# A phenylalanine in a ring of charge: a nanobody on a DsrE family protein

## The site and the starting contacts

The most distinctive residue of this site is a phenylalanine, an aromatic side chain set among arginines and lysines. A binder here has to satisfy grease and positive charge side by side. The target is a DsrE family protein, and the binder is a nanobody. Every structure and every outcome described here is computed, not measured in a laboratory.

Target sequence: MEMKKTVFYIITGEMDRARMALMVARRSAEFKRFQDVKVILQGPSEKLLLDENPEIKDNIDFLIKNHNIDSACKFIAEQMNISDPIIKRGVELKPGGERLAALVNDDYVPLVF

Starting nanobody sequence: QVQLVESGGGSVQAGGSLRLSCAASGSLSNLDVEGWYRQAPGKQRELVAAIEIGGRTAYADFVKGRFTISRDNAKNTVYLQMNSLKPEDTAVYYCKATLVDFGRHFSERDYWGQGTQVTVSS

Predicted starting complex, target first:
Amino acid sequence: MEMKKTVFYIITGEMDRARMALMVARRSAEFKRFQDVKVILQGPSEKLLLDENPEIKDNIDFLIKNHNIDSACKFIAEQMNISDPIIKRGVELKPGGERLAALVNDDYVPLVF
Amino acid sequence: QVQLVESGGGSVQAGGSLRLSCAASGSLSNLDVEGWYRQAPGKQRELVAAIEIGGRTAYADFVKGRFTISRDNAKNTVYLQMNSLKPEDTAVYYCKATLVDFGRHFSERDYWGQGTQVTVSS
Repeated sequence: MEMKKTVFYIITGEMDRARMALMVARRSAEFKRFQDVKVILQGPSEKLLLDENPEIKDNIDFLIKNHNIDSACKFIAEQMNISDPIIKRGVELKPGGERLAALVNDDYVPLVF
Repeated sequence: QVQLVESGGGSVQAGGSLRLSCAASGSLSNLDVEGWYRQAPGKQRELVAAIEIGGRTAYADFVKGRFTISRDNAKNTVYLQMNSLKPEDTAVYYCKATLVDFGRHFSERDYWGQGTQVTVSS
């Protein structure tokens, strides 16, 4: 049996959708629904890394601890002036499009939100 | 509100069995997943087993077929059957239920039991 590797590519500005995508990513990683789960945050969804909601923080903390967050997009974080807090959360800033391509070329199935 | 009450913990010799129960009271509308976690002294809390609302189960690698999670919907109770217990299974076992709430904003709510001690002596 070949379970798939997935990358949750979260770019939405609709925050309820972004929160739901994070929940599904966290549950997918925690409950081993896939061989591997990666998350890329690009665009307005990068603000989730600064969200004070304990539910969101818990999901992000789980994903960081288990090495599931690949990156947040460097360019967007700079344009939004949130680079420093993202780095302080322990998330790498990288070019989002390049990271998406690298993961897909490594047989990750992209799920786009 | 949901309250979770664990039972079935205790002391047992290595190789023995225990059955943990987690009875839920209150509304379980929008239940998404239930699970058992454990925490040994000096260690982080870790997943043991989970059962999703659709019936899919997941187990930690250390379980290696020794434990089985199940749910009795009529009793709103989740069980963890623990067989072939080892001293390294000694921990406080917690049940958790996660409900997905719809309101002004999408959210999820986690409810935890108080924990039940499992002690396995060699």

Residues are numbered sequentially along each chain, not by an antibody scheme.

The phenylalanine is target Phe31. In the starting model, the binder's Val33, Leu47, Ala50 and Ala58 pack against it. Around it lie target Arg26, Arg27, Lys32 and Arg33; binder Asp32 pairs with Arg27, and Glu52 with Arg33. Farther along, CDR3 residue Phe106 covers target Met20 and Met23, while Glu108 reaches Arg27, Glu55 and Asn59. This starting design is the first template.

## Phe31 and the neighboring charges

Trial 1 combines p.Arg56Leu in CDR2 with p.Arg104Gln in CDR3. Predicted binding is reduced, and the template stays. Arg56 had hydrogen-bonded to the backbone of target Phe31 and Lys32 and packed on Arg33; Arg104 only grazed Asp16. The model offers no reliable placement for either new side chain. Leucine cannot make Arg56's hydrogen bonds, a plausible cause, though the two edits are not separated.

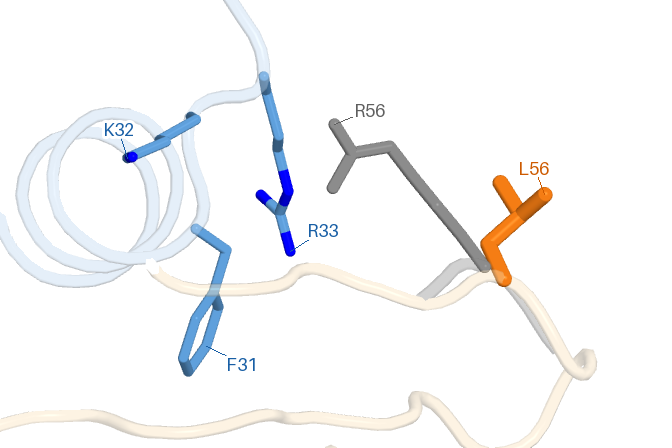
Close-up of p.Arg56Leu, laid onto the earlier design's pose, with the old side chain gray, the new one orange and target Phe31, Lys32 and Arg33 blue. These views use one predicted model apiece and draw its polar contacts as dashes; only those that persist from model to model count as bonds in the text.

Trial 2 brings two CDR3 edits, p.Lys96Arg and p.Ser107Asp. Predicted binding is unchanged, so neither is carried forward. Lys96 sat near the like-charged Arg26 of the target; Arg96 forms a salt bridge with target Glu30. Asp107 finds no lasting partner. Meanwhile Tyr37 loses packing on Glu30, and Leu47 and Ala58 lose theirs on Phe31, which may offset the new ion pair.

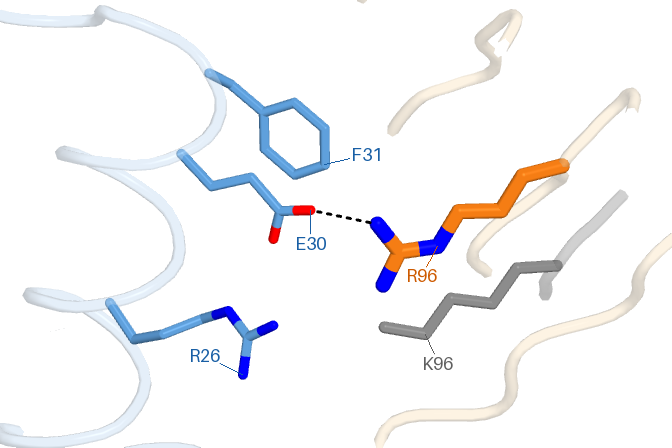
Close-up of p.Lys96Arg with target Arg26, Glu30 and Phe31.

Trial 3 joins p.Arg56Trp in CDR2 to p.Glu108Thr in CDR3. Computed binding goes down by a large margin, and the template is kept. Glu108 had paired with target Arg27, hydrogen-bonded to Asn59 and packed on Met23 and Glu55, while Arg56 held the Phe31 and Lys32 backbone. Neither replacement is placed with confidence. Threonine has no charge to offer Arg27, which may contribute, but the loss cannot be assigned to one edit.

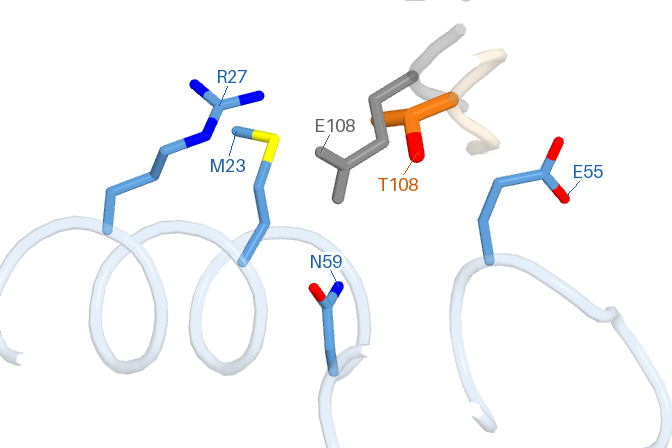
Close-up of p.Glu108Thr with target Met23, Arg27, Glu55 and Asn59.

Trial 4 makes a single CDR2 edit, p.Glu52Asp. It is predicted to weaken binding, and the template stands. Glu52 forms a salt bridge with target Arg33. Aspartate keeps the charge on a shorter side chain, and its position is not settled in the model. The lost length may matter, but the contacts cannot confirm it.

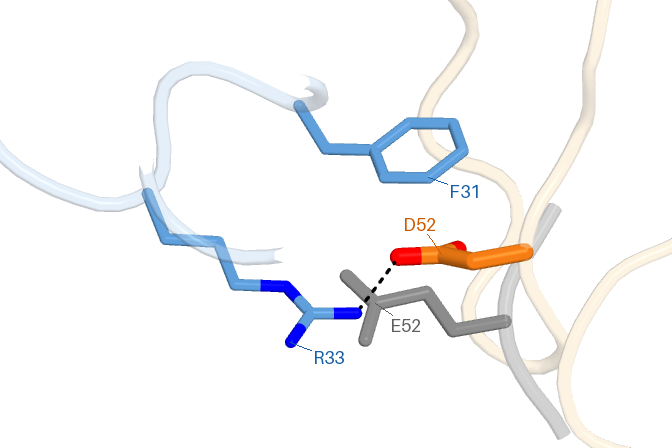
Close-up of p.Glu52Asp with target Phe31 and Arg33.

## From the methionine patch to the Arg27 edge

Trial 5 turns to CDR3 with p.Phe106Tyr. The prediction shows no real difference, and the template remains. Phe106 packs on target Arg19, Met20 and Met23, and also touches Asp16, to which its backbone hydrogen-bonds. Tyr106 keeps the arginine and methionine contacts but loses those to Asp16. The retained aromatic ring probably explains why the change is tolerated.

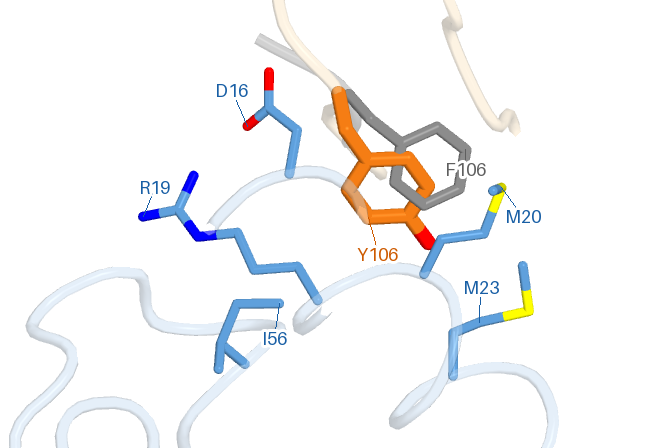
Close-up of p.Phe106Tyr with target Asp16, Arg19, Met20, Met23 and Ile56.

Trial 6 pairs p.Val33Asn in CDR1 with p.Glu52Asp in CDR2. Predicted binding holds level, and the template does not change. Asn33 still packs on target Phe31, as Val33 did. Asp52 now keeps the salt bridge to Arg33 and adds packing on Phe31, as does Arg56. Against that, Tyr37 loses its contacts with Glu30 and Gln44 its hydrogen bond to Lys65. Why Asp52 fares better here than alone is not clear from the contacts.

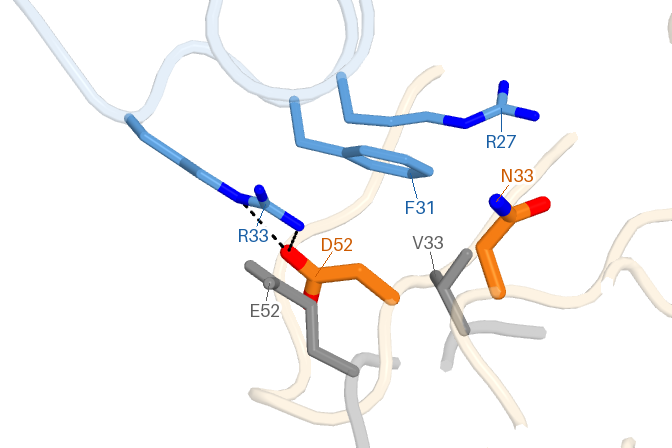
Close-up of p.Glu52Asp and p.Val33Asn with target Arg27, Phe31 and Arg33.

Trial 7 places two arginines in CDR3, p.Ser107Arg and p.Glu108Arg. The pair comes out far behind in the prediction, and the template is retained. Ser107 had made only slight contact with target Glu55, whereas Glu108 paired with Arg27 and hydrogen-bonded to Asn59. Neither arginine has a dependable modelled position. Positive charge in place of Glu108 would be expected to repel Arg27, though the edits were made together.

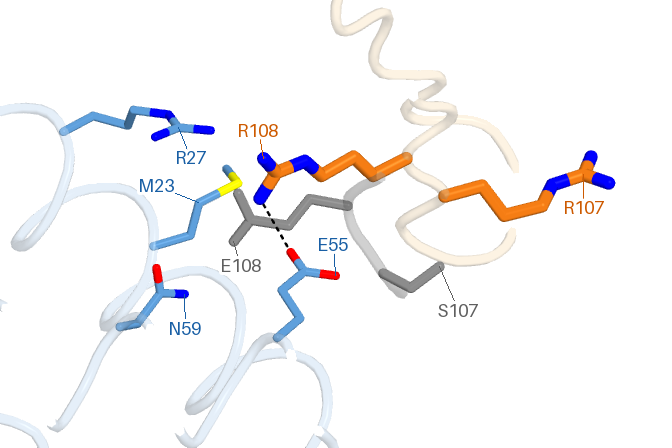
Close-up of p.Glu108Arg and p.Ser107Arg with target Met23, Arg27, Glu55 and Asn59.

Trial 8 couples p.Asp32Tyr in CDR1 with p.Tyr59Arg in CDR2. Together they leave predicted binding where it was, and they are not carried forward. Asp32 had a salt bridge with target Arg27; Tyr32 has no stable target contact. Residue 59 lies at the margin, just touching Lys32 both before and after. The Asp32 pairing therefore seems dispensable in this context.

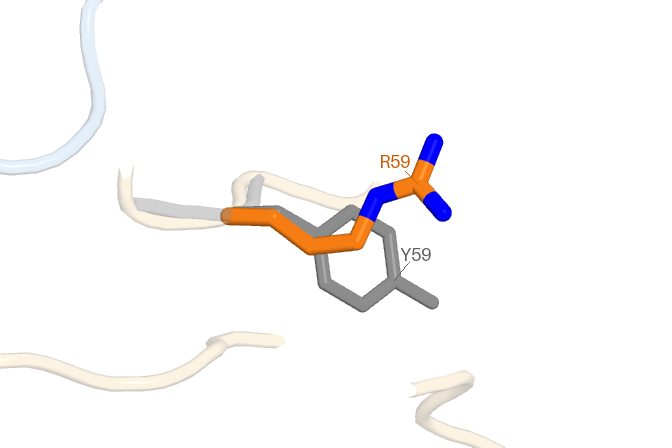
Close-up of p.Tyr59Arg, with no target residue close enough to be drawn.

## The methionines and the arginine pair

Trial 9 combines p.Lys96Glu with p.Phe106Asp, both in CDR3. A large predicted loss follows, and the template stays in place. Phe106 had covered target Met20 and Met23, and Lys96 had sat near Arg26. Neither new side chain is reliably placed. A charged aspartate is a poor match for methionines, but this pair alone cannot show what Glu96 contributes.

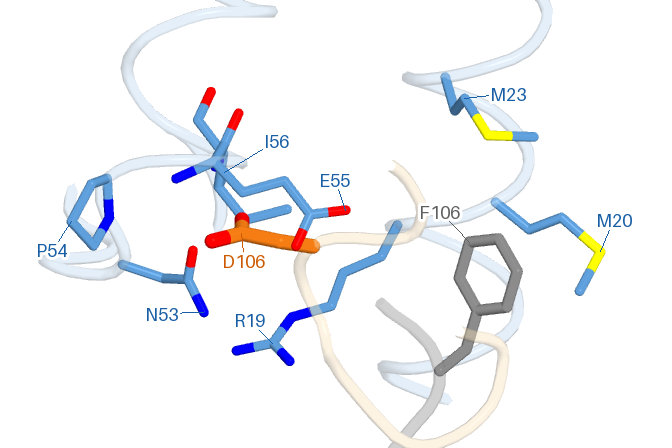
Close-up of p.Phe106Asp, laid onto the earlier design's pose, with target Arg19, Met20, Met23, Asn53, Pro54, Glu55 and Ile56.

Trial 10 tests p.Phe106Asp by itself. Computed binding again goes down sharply, and the template is unchanged. The aromatic packing on Arg19, Met20 and Met23 gives way to a side chain without a trustworthy position. This edit is thus enough for a large predicted loss, probably because it swaps a greasy ring for a charge; the effect of Glu96 stays unknown.

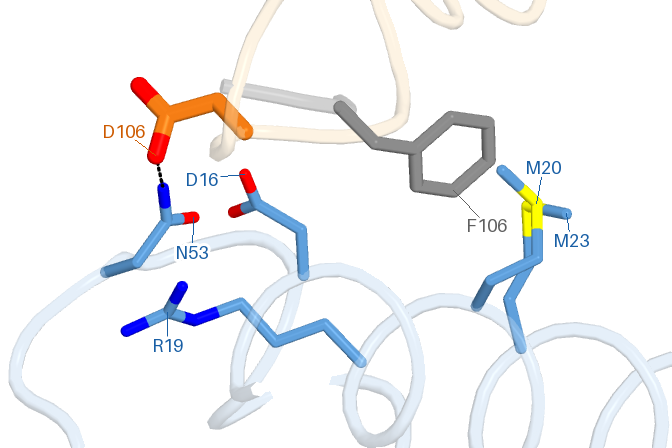
Close-up of p.Phe106Asp with target Asp16, Arg19, Met20, Met23 and Asn53.

Trial 11 unites p.Ala58Tyr in CDR2 with p.Thr98Glu in CDR3. The pair is predicted to strengthen binding by a large margin, and both edits enter the template. Ala58 touched only target Phe31; Tyr58 packs on Phe31 and Lys32. Thr98 packed on Arg27, whereas Glu98 forms salt bridges with Arg26 and Arg27, despite lying near the acidic Glu30. Asp110 also gains contacts with Glu55, while Asp61 loses its salt bridge with Lys32. Added aromatic surface and a well-matched charge are likely reasons, but their shares are not resolved.

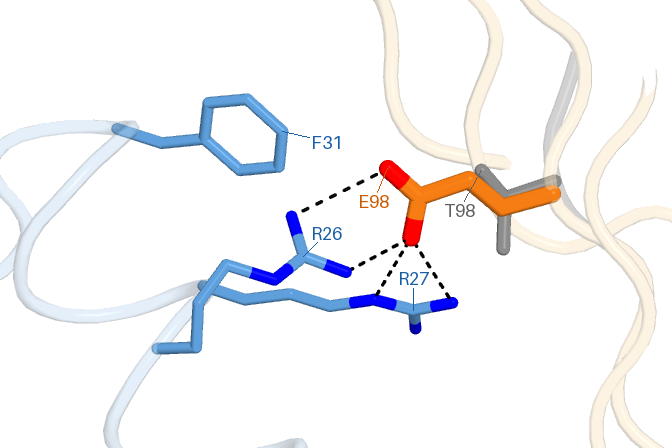
Close-up of p.Thr98Glu with target Arg26, Arg27 and Phe31.

Trial 12 pairs p.Glu52Trp in CDR2 with p.Glu98Gly in CDR3. Predicted binding is greatly reduced, and the template from trial 11 is kept. Glu52 had paired with target Arg33, and Glu98 with Arg26 and Arg27. Neither tryptophan nor glycine settles into a confident position. Both edits remove a negative charge facing arginines, a likely source of the loss, though not one that can be divided between them.

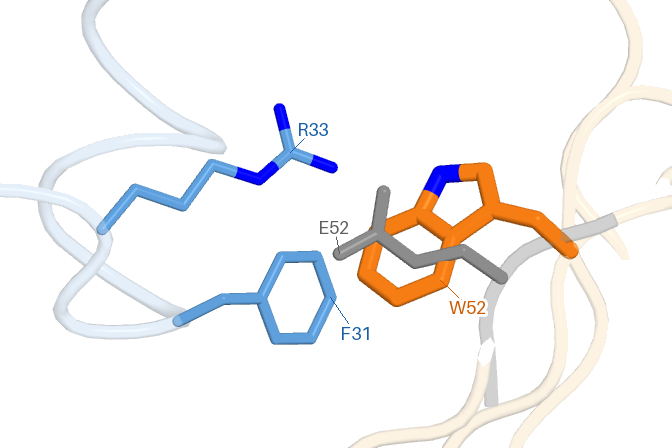
Close-up of p.Glu52Trp with target Phe31 and Arg33.

## Phe31, the methionines and Glu55

Trial 13 changes CDR1 through p.Val33Ile. The prediction is essentially flat, and the template stays. In this template Val33 packs on target Arg27 and Phe31, and Ile33 does the same. Elsewhere Glu98 loses packing on Arg27, and the Asp110 backbone loses its hydrogen bond to Glu55. Similar size and greasiness probably account for the even result.

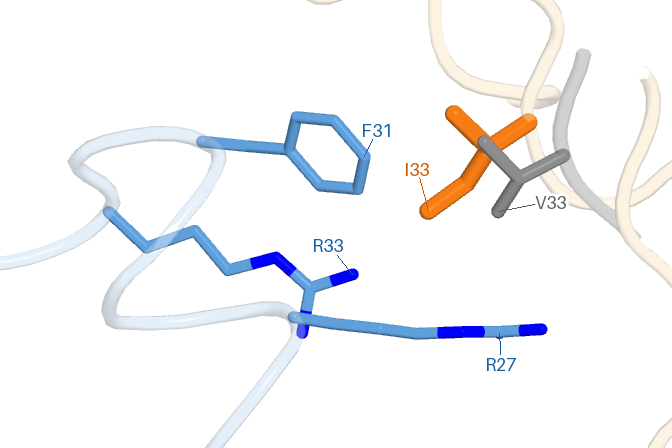
Close-up of p.Val33Ile with target Arg27, Phe31 and Arg33.

Trial 14 returns to the methionine patch with p.Phe106Trp. It comes out behind in the prediction, and the template is retained. Trp106 still packs on target Arg19, Met20 and Met23 but loses the Asp16 contacts, as Tyr106 did without penalty. Here Asp110 also gives up its hydrogen bond and packing at Glu55. The bulk of tryptophan may disturb this part of the loop.

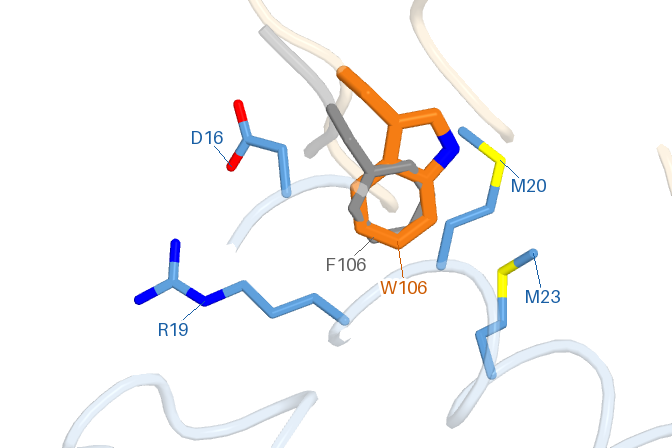
Close-up of p.Phe106Trp with target Asp16, Arg19, Met20 and Met23.

Trial 15 alters another CDR3 aromatic, p.Phe102Trp. Predicted binding does not move, and the edit is left out of the template. Phe102 packs on target Met20; Trp102 reaches Met23 as well. Val33, however, no longer packs on Arg27. The larger ring still suits the methionines, and its extra contact may be balanced by that loss.

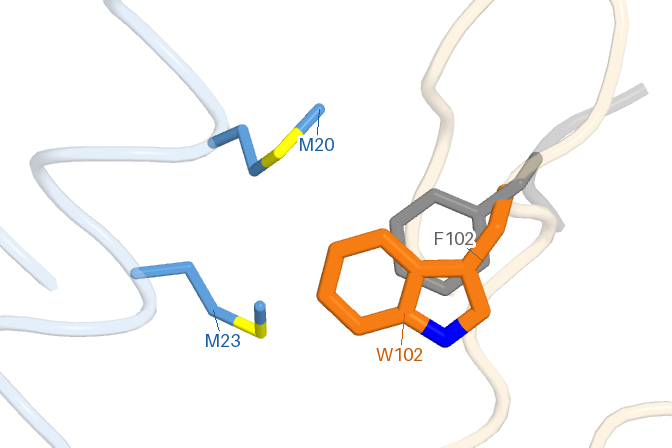
Close-up of p.Phe102Trp with target Met20 and Met23.

Trial 16 reverses a charge near the end of CDR3 with p.Asp110Arg. The outcome is predicted to be neutral, and the template holds. Asp110 had contacted target Glu55 while crowding the acids Glu55 and Asp58. Arg110 forms a salt bridge with Asp58 but comes near the like-charged Arg26. The whole pose shifts: Lys96 gains a salt bridge with Glu30, while Gln44 loses its bond to Lys65. These exchanges may cancel out.

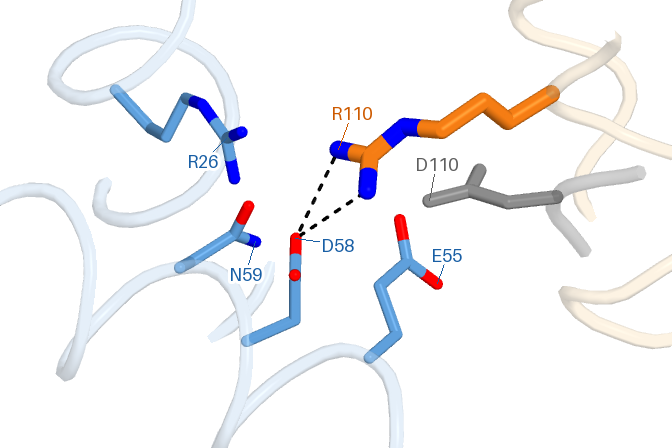
Close-up of p.Asp110Arg with target Arg26, Glu55, Asp58 and Asn59.

Trial 17 combines p.Arg56Lys in CDR2 with p.Phe106Gln in CDR3. A large predicted loss results, and neither edit is carried forward. Arg56 had bonded to the Phe31 and Lys32 backbone, and Phe106 had covered the methionines. Neither substitute is confidently positioned. Polar glutamine is a poor stand-in for an aromatic ring against Met20 and Met23, but Lys56 could also contribute.

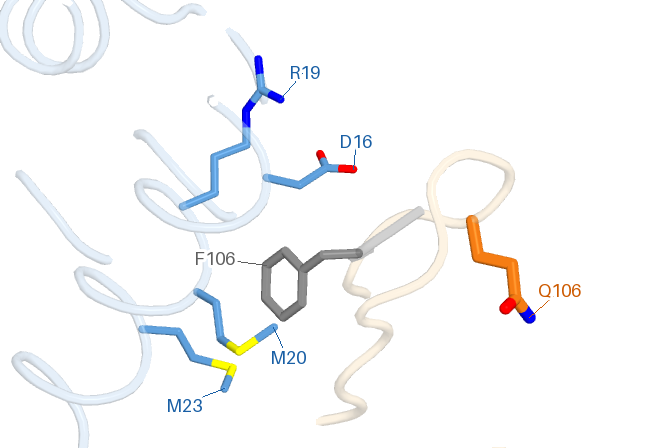
Close-up of p.Phe106Gln, laid onto the earlier design's pose, with target Asp16, Arg19, Met20 and Met23.

Trial 18 makes the single edit p.Asp110Asn. There is a plain predicted gain, and asparagine joins the template. Asp110 had packed on target Glu55 with a backbone hydrogen bond, but its charge lay close to Glu55 and Asp58. Asn110 keeps the packing and hydrogen-bonds to Glu55 without that charge. Relief from acid-acid repulsion is the likely reason.

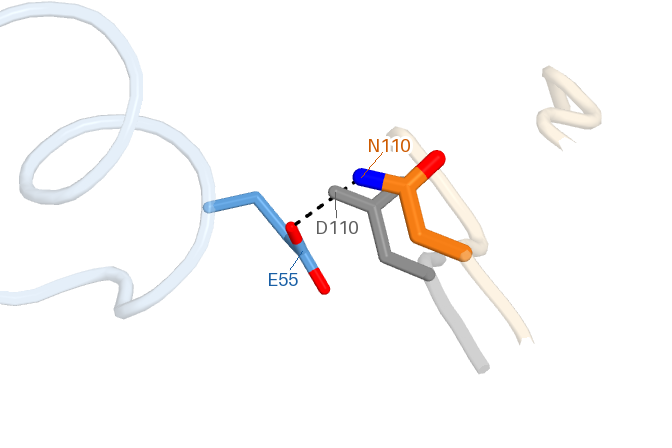
Close-up of p.Asp110Asn with target Glu55.

## The complete interface

The design from trial 18 is the overall best, with a large predicted improvement over the start. It carries p.Ala58Tyr, p.Thr98Glu and p.Asp110Asn.

Final nanobody sequence: QVQLVESGGGSVQAGGSLRLSCAASGSLSNLDVEGWYRQAPGKQRELVAAIEIGGRTYYADFVKGRFTISRDNAKNTVYLQMNSLKPEDTAVYYCKAELVDFGRHFSERNYWGQGTQVTVSS

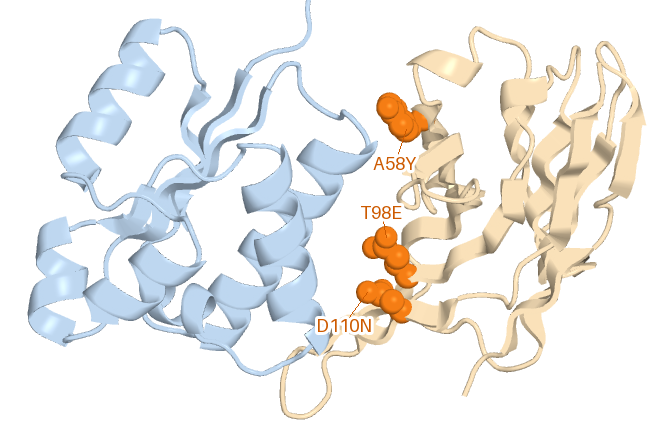
The whole final complex, with the target pale blue, the binder pale orange and the side chains that differ from the start shown as orange spheres.

## What this target wants from a binder

Around target Phe31, the predictions favor a greasy or aromatic surface. Tyr58 fits that need, although its benefit was seen only together with Glu98. At position 33, valine and isoleucine are predicted to be equivalent, and asparagine was tolerated alongside Asp52.

The arginines call for well-placed acids. Glu98 faces Arg26 and Arg27, Glu52 faces Arg33, and Glu108 pairs with Arg26 in the final model. Keeping these glutamates is the safer reading: replacing 108, or 52 and 98 together, came with large predicted losses, but always in combined edits. Aspartate at 52 was unfavorable alone yet neutral beside Asn33. Not every ion pair matters equally, since Asp32 could be replaced, together with Tyr59, at no predicted cost.

Arg56 appears worth keeping for its hold on the Phe31 and Lys32 backbone. Every design that replaced it was predicted to be weaker, though each carried a second edit.

Over Met20 and Met23, position 106 wants an aromatic of moderate size. Phenylalanine is favored, tyrosine was tolerated in the starting design, tryptophan is predicted to cost binding, and aspartate is strongly disfavored even alone. Position 102 accepts either phenylalanine or tryptophan.

Beside Glu55 and Asp58, the predictions favor a neutral polar side chain at 110: asparagine outperforms aspartate, while arginine brings no gain and shifts the pose. Overall, they advise against polar or charged groups over the methionines, acids crowded against Glu55, and the loss of acids that face the arginines.